Researcher: A phenylalanine is the only aromatic residue at this site, a patch of strands and loops on the autoproteolytic subunit of translesion error-prone DNA polymerase V from Psychroserpens.

The target sequence is MSLKFLTPKNALEFYTPDTSDPLEVALAQTGISAGLPSPVNDYAESKISLDKTLVRNKDTTFYAKVSGQSMIGAGLDDGDLLVVDKSISPQNKQIAVCFLDGEFTVKRLKVTSEGVYLQPENPIYDPILVAESNNFQIWGIVTHVIKRM

The starting minibinder, 93 residues long, is SEDNLYDLMLFLYKYGFKRAYRLVRDLIDKLEDVEDEVVLEIYINRKKRKVKITGYLGDKEVERKKESKDYEEFVEDLEEILEEIIEEIVANQ

The two are predicted to dock like this:
């Protein structure tokens, strides 16, 4: 009998934010139209730190790097960086980082009268109904994705 | 609504109230047979270990509350209160 081992491809990589030296970058005060052109408004330069903007609480926020293709329908692609907050109370239909039987995974939470499903956002992957025999934890809620274009 | 009960199931599971999770899951199945809407108003403060649960079914209203000494007792008290309210709310159905 052989044991199935986790592969590096399916493992999430976790990082903690470093907010000790924030980098302030200019933020356009007026929205930039992605559709029809908009009238030019008054410009006022301000600055933003992405660490401070994305991280509400450094003790409960982590970055996770996506591996795999199960969430492409939700816009999460291999290599994307997720902002994950462990302090957020989970709600149905949220995207969560979960621990299931020795593996971390990212899935959409889908709750029914049968229980909690881990819903992929890719039709070639099957939903997983969490059973009482599973070692399951909702580790944190995905609040942002950072994509390299 | 059912979405609120689903969110409660996730909360209960995440924070270790697994018997309470099962009670709510099983309640949802029972609600298919109930003509009136069941509403649970739940206040949980895990830091202060306070719980207040109010259940409604039609004109029926039941409320229980407790402040617990420590977290182990809080888990037991929350689950007991929830079970008592569910039984009283649906017992006359």
């Amino acid at each position: 009998m052989s044991l199935k081992f986790l592969t590096p491809k399916n493992a999430l990589e976790f990082y903690t934010p470093d907010t000790s030296d924030p980098l302030e970058v200019a933020l356009a005060q007026t929205g930039i139209s992605a559709g029809l052109p908009s009238p030019v408004n008054d410009y006022a330069e301000s600055k933003i730190s992405l660490d401070k903007t994305l991280v509400r609480n450094k003790d409960t926020t982590f970055y996770a790097k996506v591996s795999g293709q199960s969430m492409i329908g939700a816009g999460l692609d291999d290599g994307d960086l997720l902002v994950v907050d462990k302090s957020i109370s989970p709600q149905n239909k949220q995207i969560a980082v979960c621990f299931l039987d020795g593996e971390f995974t990212v899935k959409r939470l889908k709750v029914t009268s049968e229980g909690v499903y881990l819903q992929p956002e890719n039709p070639i992957y099957d939903p997983i109904l969490v059973a009482e025999s599973n070692n399951f934890q909702i580790w944190g809620i995905v609040t942002h994705v950072i994509k390299r274009m | 609504s059912e979405d609120n009960l689903y969110d409660l199931m996730l909360f209960l599971y995440k924070y270790g109230f697994k018997r309470a999770y099962r009670l709510v899951r099983d309640l949802i199945d029972k609600l298919e047979d109930v003509e009136d809407e069941v509403v649970l108003e739940i206040y949980i403060n895990r830091k202060k270990r306070k719980v207040k649960i109010t259940g409604y079914l039609g004109d029926k209203e039941v409320e229980r509350k407790k402040e617990s000494k420590d977290y182990e007792e809080f888990v037991e008290d929350l689950e007991e209160i929830l079970e008592e309210i569910i039984e009283e709310i649906v017992a006359n159905q």

Modeller: Its first two helices face the target. All structures and binding effects here come from computation rather than measurement.

Researcher: The first step is D7I/Y15F. Binder Asp7 rests against target Gln91 and hydrogen-bonds to the Asn92 backbone, while binder Tyr15 grazes target Ser87, Ile88 and Ser89. Does the variant gain or lose affinity?

Modeller: It loses a great deal of predicted affinity, and no reliable pose emerges. Isoleucine cannot make aspartate's hydrogen bond, which may matter, but the two swaps cannot be separated. The starting design stays.

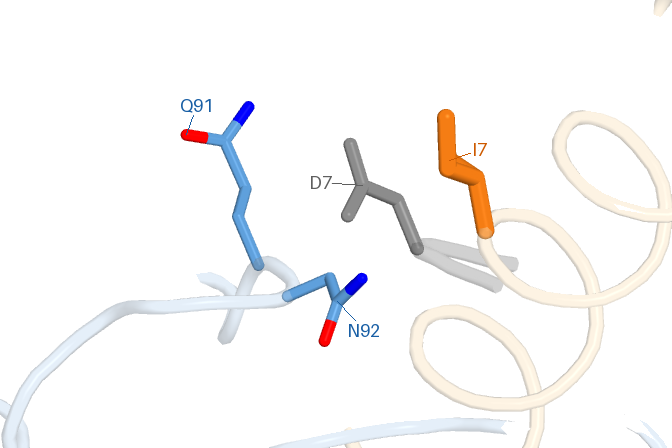
D7I laid onto the earlier pose near target Gln91 and Asn92, with the old side chain gray, the new one orange and target residues blue. Only one of the repeated predictions is pictured each time, with dashes for its possible hydrogen bonds; the text follows the consensus of the predictions, so the two can differ.

Researcher: D7N alone changes that same aspartate beside target Gln91 and Asn92. What's the effect on binding?

Modeller: Neutral, as predicted, so it is not kept. Asn7 preserves both the packing and the backbone hydrogen bond, suggesting that the negative charge is dispensable.

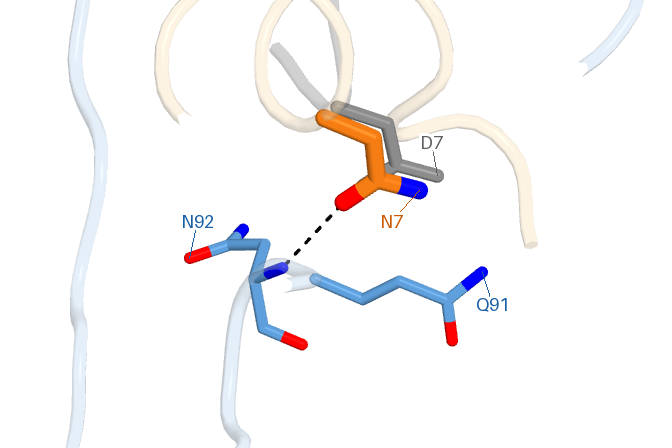
D7N beside target Gln91 and Asn92, with the old binder laid onto the new pose.

Researcher: Binder Tyr13 touches target Phe136, binder Asp29 hydrogen-bonds to target Ser113, and the binder's loop residue Val34 has no lasting contact. How does Y13L/D29K/V34I alter the interaction?

Modeller: The modelled interaction is enhanced, making this the best design so far. Leu13 meets target Val116 as well as Phe136, Lys29 lies against target Ser113, and Ile34 stays uninvolved. Leucine may fit that hydrophobic patch better, though the gain belongs to the three swaps together.

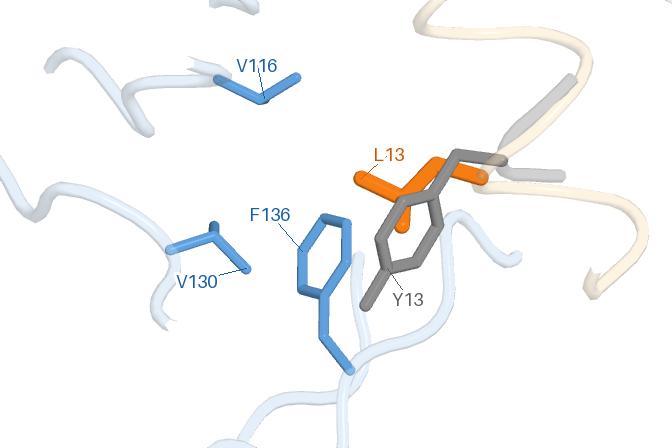
Y13L with target Val116, Val130 and Phe136.

Researcher: In the binder's first helix, Lys14 touches target Pro90 and hydrogen-bonds to the Lys86 backbone. Does the K14P variant bind less or more avidly?

Modeller: More avidly, by prediction, and it is carried forward. Pro14 sits against target Phe136. Binder Leu13 adds target Val130 and Glu132, and binder Lys18 bonds to the Glu132 backbone, while binder Leu10 and Tyr21 stop packing against target Asn92 and Val116, respectively. Proline usually strains a helix, but here it may help the binder settle toward Phe136 and Glu132.

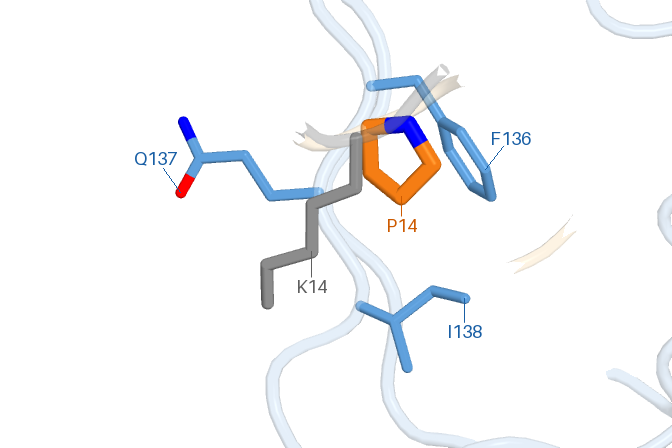
K14P near target Phe136, Gln137 and Ile138, with the old binder laid onto the new pose.

Researcher: Binder Leu10 nestles among target Pro90, Gln91, Leu109, Val111 and Val116, and binder Arg22 forms a salt bridge with target Glu132. Does L10H/R22N reduce affinity?

Modeller: Yes, it sharply reduces predicted affinity and is dropped. No convincing pose remains. A polar ring in a greasy pocket and the removal of a charge pair could both contribute.

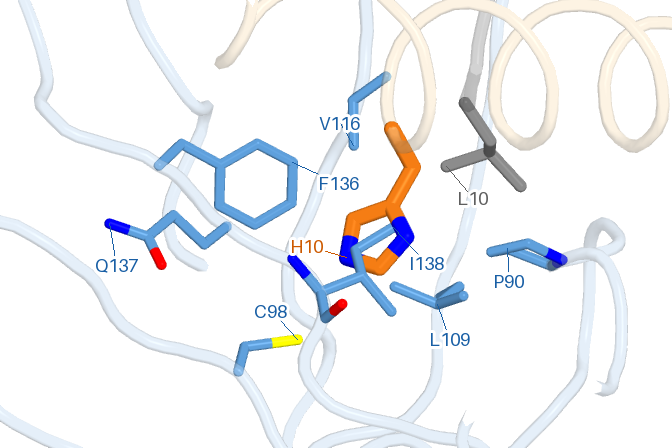
L10H laid onto the earlier pose among target Pro90, Leu109, Val116, Phe136 and Ile138.

Researcher: L10K replaces only that pocket leucine. How does it alter the way the binder recognises the target?

Modeller: Predicted recognition worsens greatly, with no dependable pose, so Leu10 stays. The likely cost is burying a charge among target Leu109, Val111 and Val116.

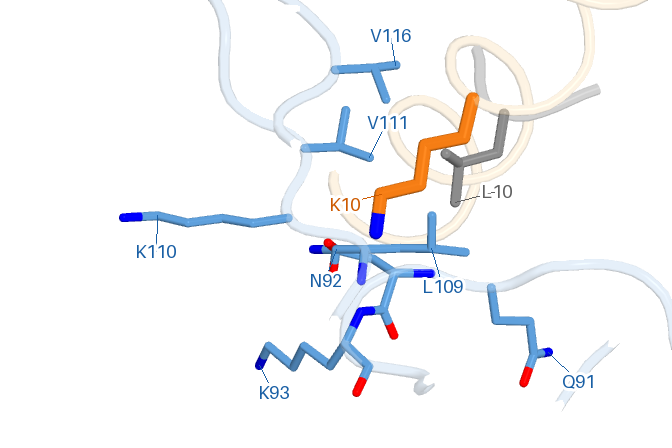
L10K laid onto the earlier pose near target Gln91, Asn92, Leu109, Val111 and Val116.

Researcher: Tyr21, in the binder's second helix, hydrogen-bonds to the target's Val116 backbone and leans on Glu132. Ile42, in a binder strand, has no stable target contact. Does Y21R/I42F gain or lose affinity?

Modeller: It loses heavily in the prediction and is discarded, its placement uncertain. Arginine may fail to reproduce tyrosine's ring packing and hydrogen bond, or the larger Phe42 may disturb the binder's fold.

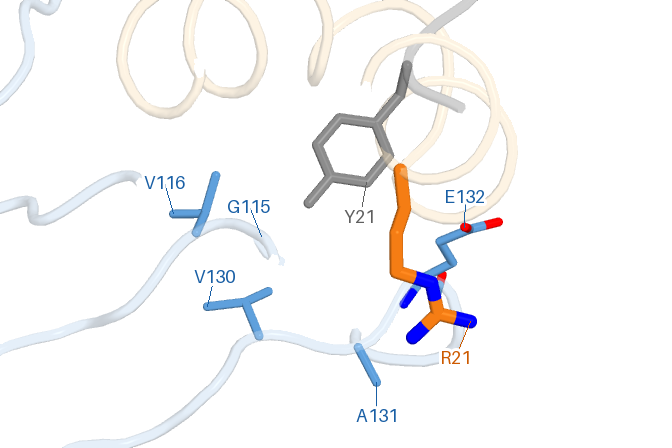
Y21R laid onto the earlier pose near target Gly115, Val116, Val130 and Glu132.

Researcher: Binder Met9 covers target Val111 and Gly115, and binder Lys29 touches target Ser113. What's the effect of M9E/K29D on binding?

Modeller: Strongly negative, as computed, with no trustworthy pose, so neither swap is kept. The starting design accommodates Asp29, which makes a carboxylate against target Val111 the likelier problem, though it is not isolated.

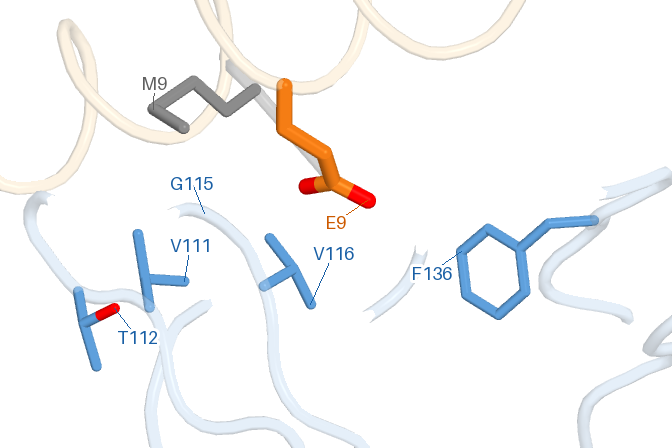
M9E with target Val111, Thr112, Gly115, Val116 and Phe136.

Researcher: Binder Glu2, in a loop, has no persistent target contact, and binder Ile28 rests on target Ser113. How does E2L/I28V alter the interaction?

Modeller: The predicted interaction is enhanced, and this becomes the best design so far. Leu2 remains off the interface, Val28 still touches target Ser113, and binder Glu32 gains a hydrogen bond to that serine. These small changes do not clearly explain the gain.

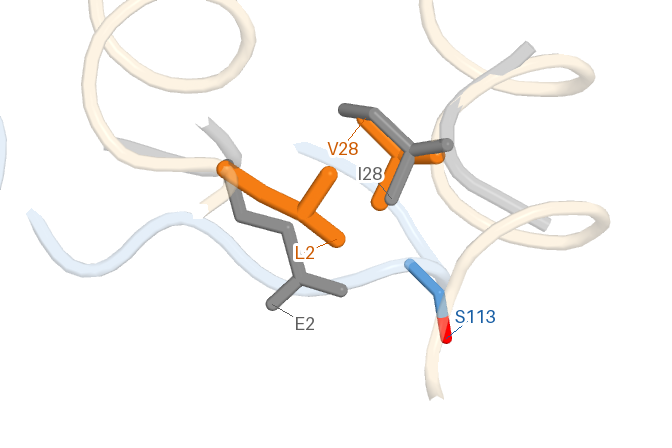
I28V and E2L, with target Ser113.

Researcher: Binder Leu10 still contacts target Pro90, Gln91, Leu109, Val111 and Val116. Does the L10M variant bind less or more avidly?

Modeller: Less avidly, in the model, so leucine stays. Met10 keeps all those neighbours and adds target Asn92. Touching more residues need not mean fitting better, and branched leucine probably suits the pocket more closely than flexible methionine.

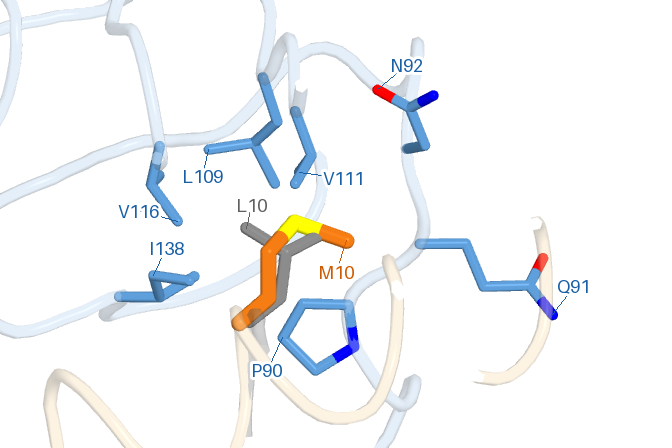
L10M among target Pro90, Gln91, Asn92, Leu109, Val111, Val116 and Ile138.

Researcher: Binder Leu13 touches target Val116, Val130, Glu132 and Phe136, and binder Pro14 shares that phenylalanine. Does L13Y/P14K, which restores the starting residues, reduce affinity?

Modeller: Yes, predicted affinity falls steeply, and the pair is rejected. Tyr13 retains only target Phe136, while Lys14 returns to target Lys86 and Pro90. Binder Leu10 adds target Asn92 and Ile138, but binder Lys18 and Tyr21 leave target Glu132, and Tyr21 trades its bond to the target's Val116 backbone for packing. This seems to undo the earlier settling toward Glu132.

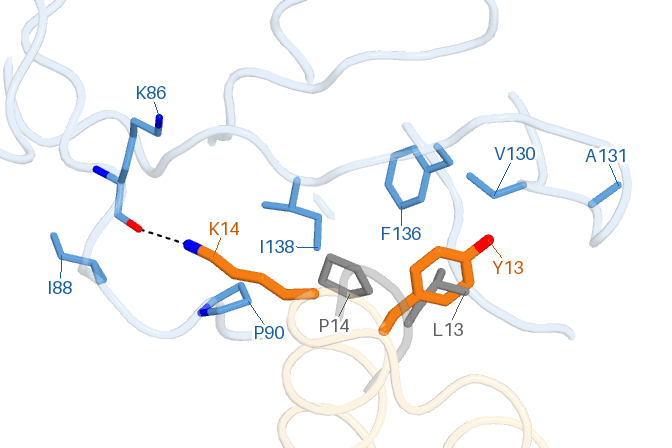
L13Y/P14K near target Lys86, Pro90, Val130 and Phe136, with the old binder laid onto the new pose.

Researcher: The binder's loop residue Glu32 touches and hydrogen-bonds to target Ser113. How does E32N alter recognition?

Modeller: Predicted recognition is essentially unchanged, and Glu32 stays. Asn32 has no lasting target contact, so that hydrogen bond appears to be worth little, perhaps because water can replace it.

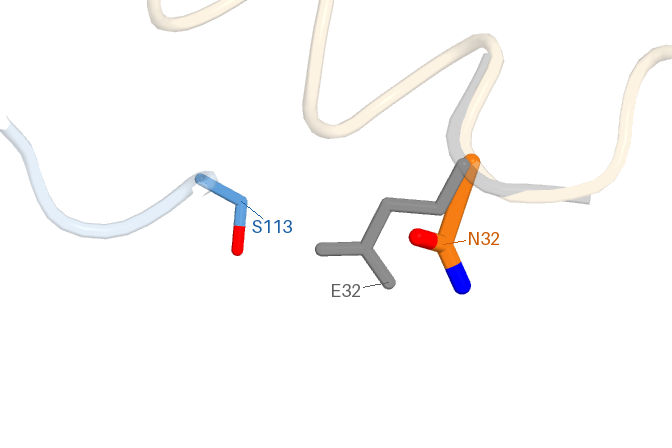
E32N with target Ser113.

Researcher: Binder Tyr6 lies against target Asn92, Val111 and Thr112, binder Met9 against target Val111 and Gly115, and binder Arg22 pairs with target Glu132. Does Y6W/M9V/R22N gain or lose affinity?

Modeller: It loses much of its computed affinity and is set aside. The binder shifts: Trp6 lies along target Ser113, Glu114 and Gly115, bonding to the serine's backbone, Val9 meets target Val116, and Asn22 hardly reaches target Glu132. Binder Asp7 leaves target Gln91 and Asn92 for Val111. Altered side-chain sizes and the missing salt bridge may together displace the first helix.

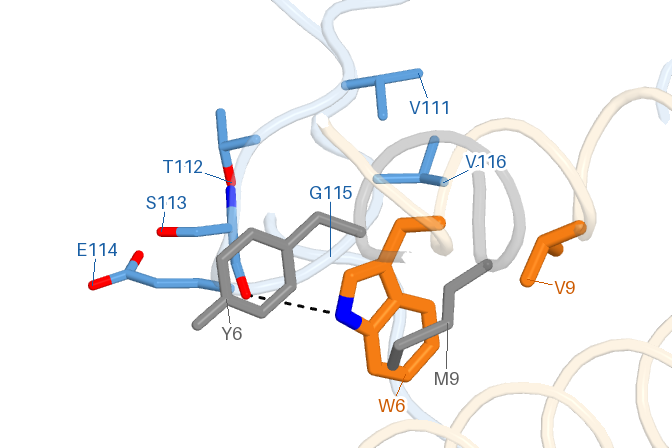
Y6W and M9V near target Val111 through Val116, with the old binder laid onto the new pose.

Researcher: In the best design so far, binder Asp7 still touches target Gln91 and bonds to the Asn92 backbone. What's the effect of D7E?

Modeller: Neutral, as modelled, so Asp7 remains. The longer Glu7 touches and hydrogen-bonds to target Gln91, while binder Tyr6 loses target Thr112. One polar contact with this loop apparently substitutes for another.

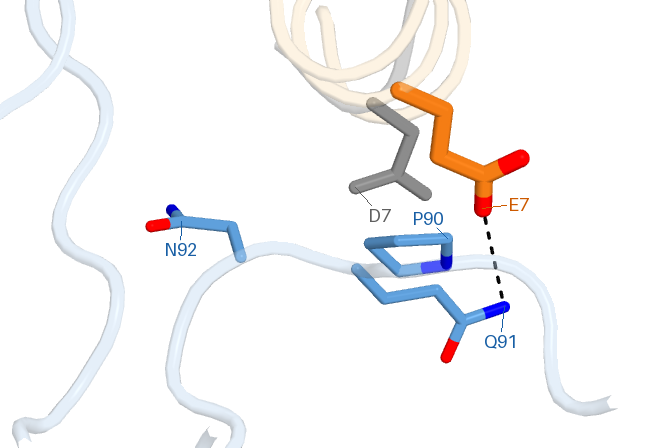
D7E with target Pro90, Gln91 and Asn92.

Researcher: Y6A/D7T changes that aspartate along with binder Tyr6, the ring against target Asn92, Val111 and Thr112. How does it alter the interaction?

Modeller: The predicted interaction is greatly diminished, with no well-defined pose, and both swaps are dropped. Alanine removes the ring's broad surface, and threonine may be poorly shaped to reach the target backbone. Either could be responsible.

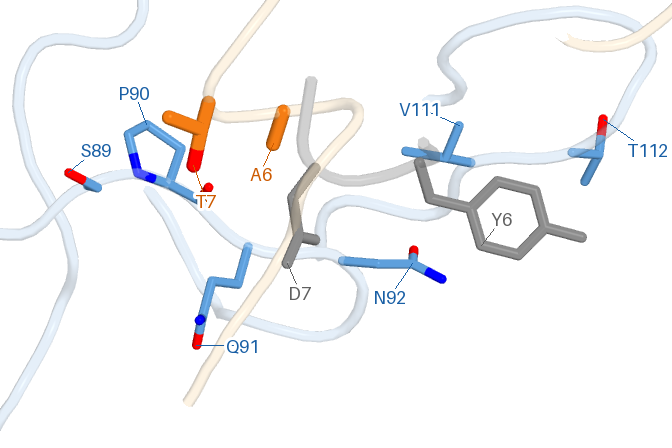
Y6A/D7T laid onto the earlier pose near target Gln91, Asn92, Val111 and Thr112.

Researcher: Arg25, in the binder's second helix, makes a salt bridge with target Glu132. Does the R25E variant bind less or more avidly?

Modeller: Far less avidly, by prediction, so arginine stays. Glu25 loses the bridge and only brushes target Ser113, Glu114 and Gly115. Reversing the charge probably turns attraction into repulsion near the target's two glutamates.

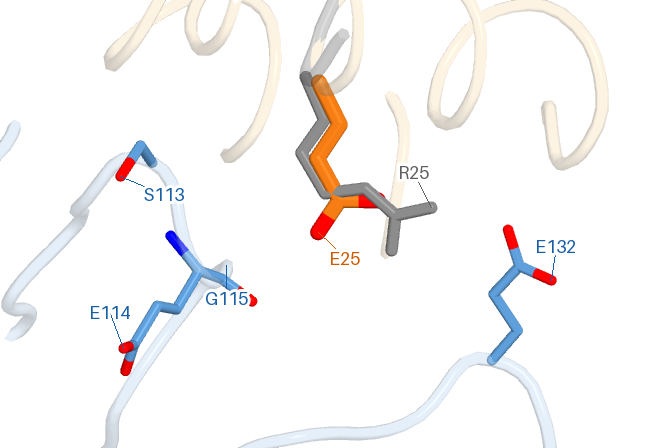
R25E with target Ser113, Glu114, Gly115 and Glu132.

Researcher: Binder Leu13 sits among target Val116, Val130, Glu132 and Phe136, and binder Lys18 lies against that glutamate. Does L13Y/K18I reduce affinity?

Modeller: Yes, the expected loss is large, and neither swap is adopted. Tyr13 touches target Val130 and Phe136 and bonds to the Ala131 and Glu132 backbone, but gives up Val116. Ile18 scarcely meets target Glu132, and binder Tyr21 loses its hold on target Val116 and Glu132. The new hydrogen bonds seemingly cannot repay the lost contacts, whichever swap causes the loss.

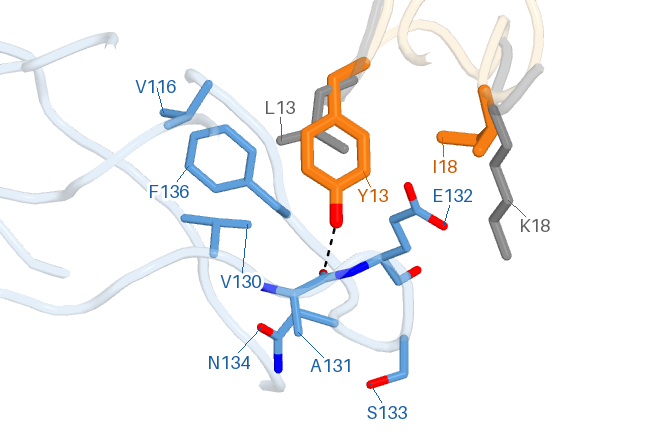
L13Y/K18I with target Val116, Val130, Ala131, Glu132 and Phe136.

Researcher: L10Y/L13F/V28A changes binder Leu10 in the pocket by target Leu109 and Val111, binder Leu13 by target Val116 and Phe136, and binder Val28 on target Ser113. How does it alter recognition?

Modeller: Modelled recognition worsens severely, leaving no credible pose, and the variant is not kept. Two aromatic rings may overcrowd space that suits leucines, although the smaller Ala28 could also contribute.

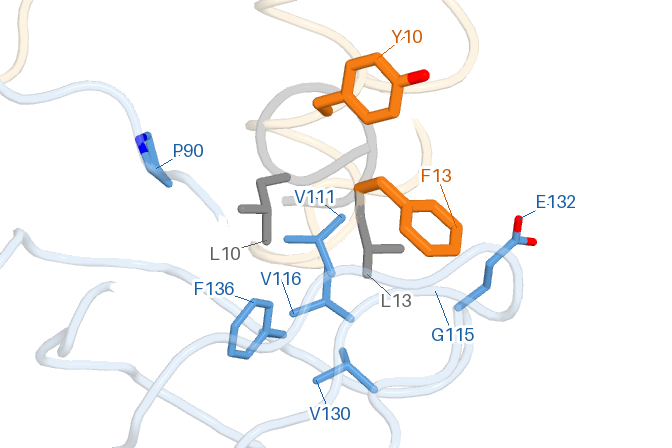
L10Y and L13F with target Pro90, Val111, Val116, Val130 and Phe136.

Researcher: Which design is best overall?

Modeller: The one carrying E2L/Y13L/K14P/I28V/D29K/V34I. It is predicted to bind far better than the start, and its interface is modelled with confidence.

Its sequence is SLDNLYDLMLFLLPYGFKRAYRLVRDLVKKLEDIEDEVVLEIYINRKKRKVKITGYLGDKEVERKKESKDYEEFVEDLEEILEEIIEEIVANQ

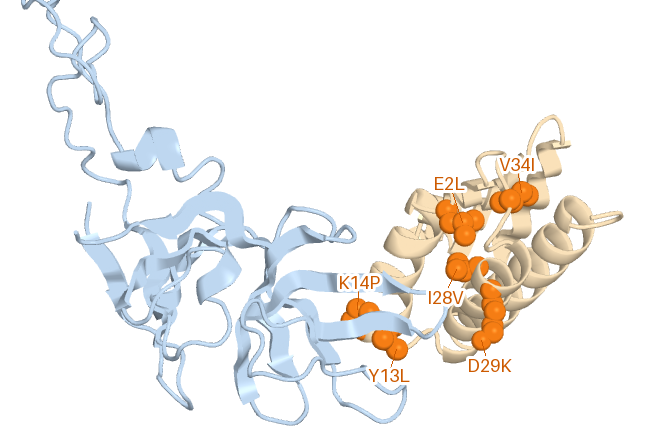
The whole final complex, with the target pale blue, the binder pale orange and side chains that differ from the start as orange spheres.

Researcher: What does this target want from a binder?

Modeller: The predictions favor a closely fitted hydrophobic face on the first helix. At its centre, binder Leu10 fills the pocket around target Pro90, Leu109, Val111 and Val116, outperforming methionine and, by far, lysine. Binder Leu13 and Pro14 meet target Phe136, with proline supported by a swap of its own. Binder Tyr6 and Met9 cover target Val111, though the evidence for them, as for Leu13, comes from combined swaps.

On the second helix, they favor positive charge facing target Glu132, most clearly at binder Arg25 and possibly at Arg22 and Lys18, with Tyr21 bonding to the target's Val116 backbone. The edges look more forgiving: binder position 7 accepts aspartate, asparagine or glutamate, and position 32 can give up its hydrogen bond. The predictions argue against charge in the hydrophobic patch and an acid at binder position 25, and, less directly, against aromatic bulk at positions 10 and 13.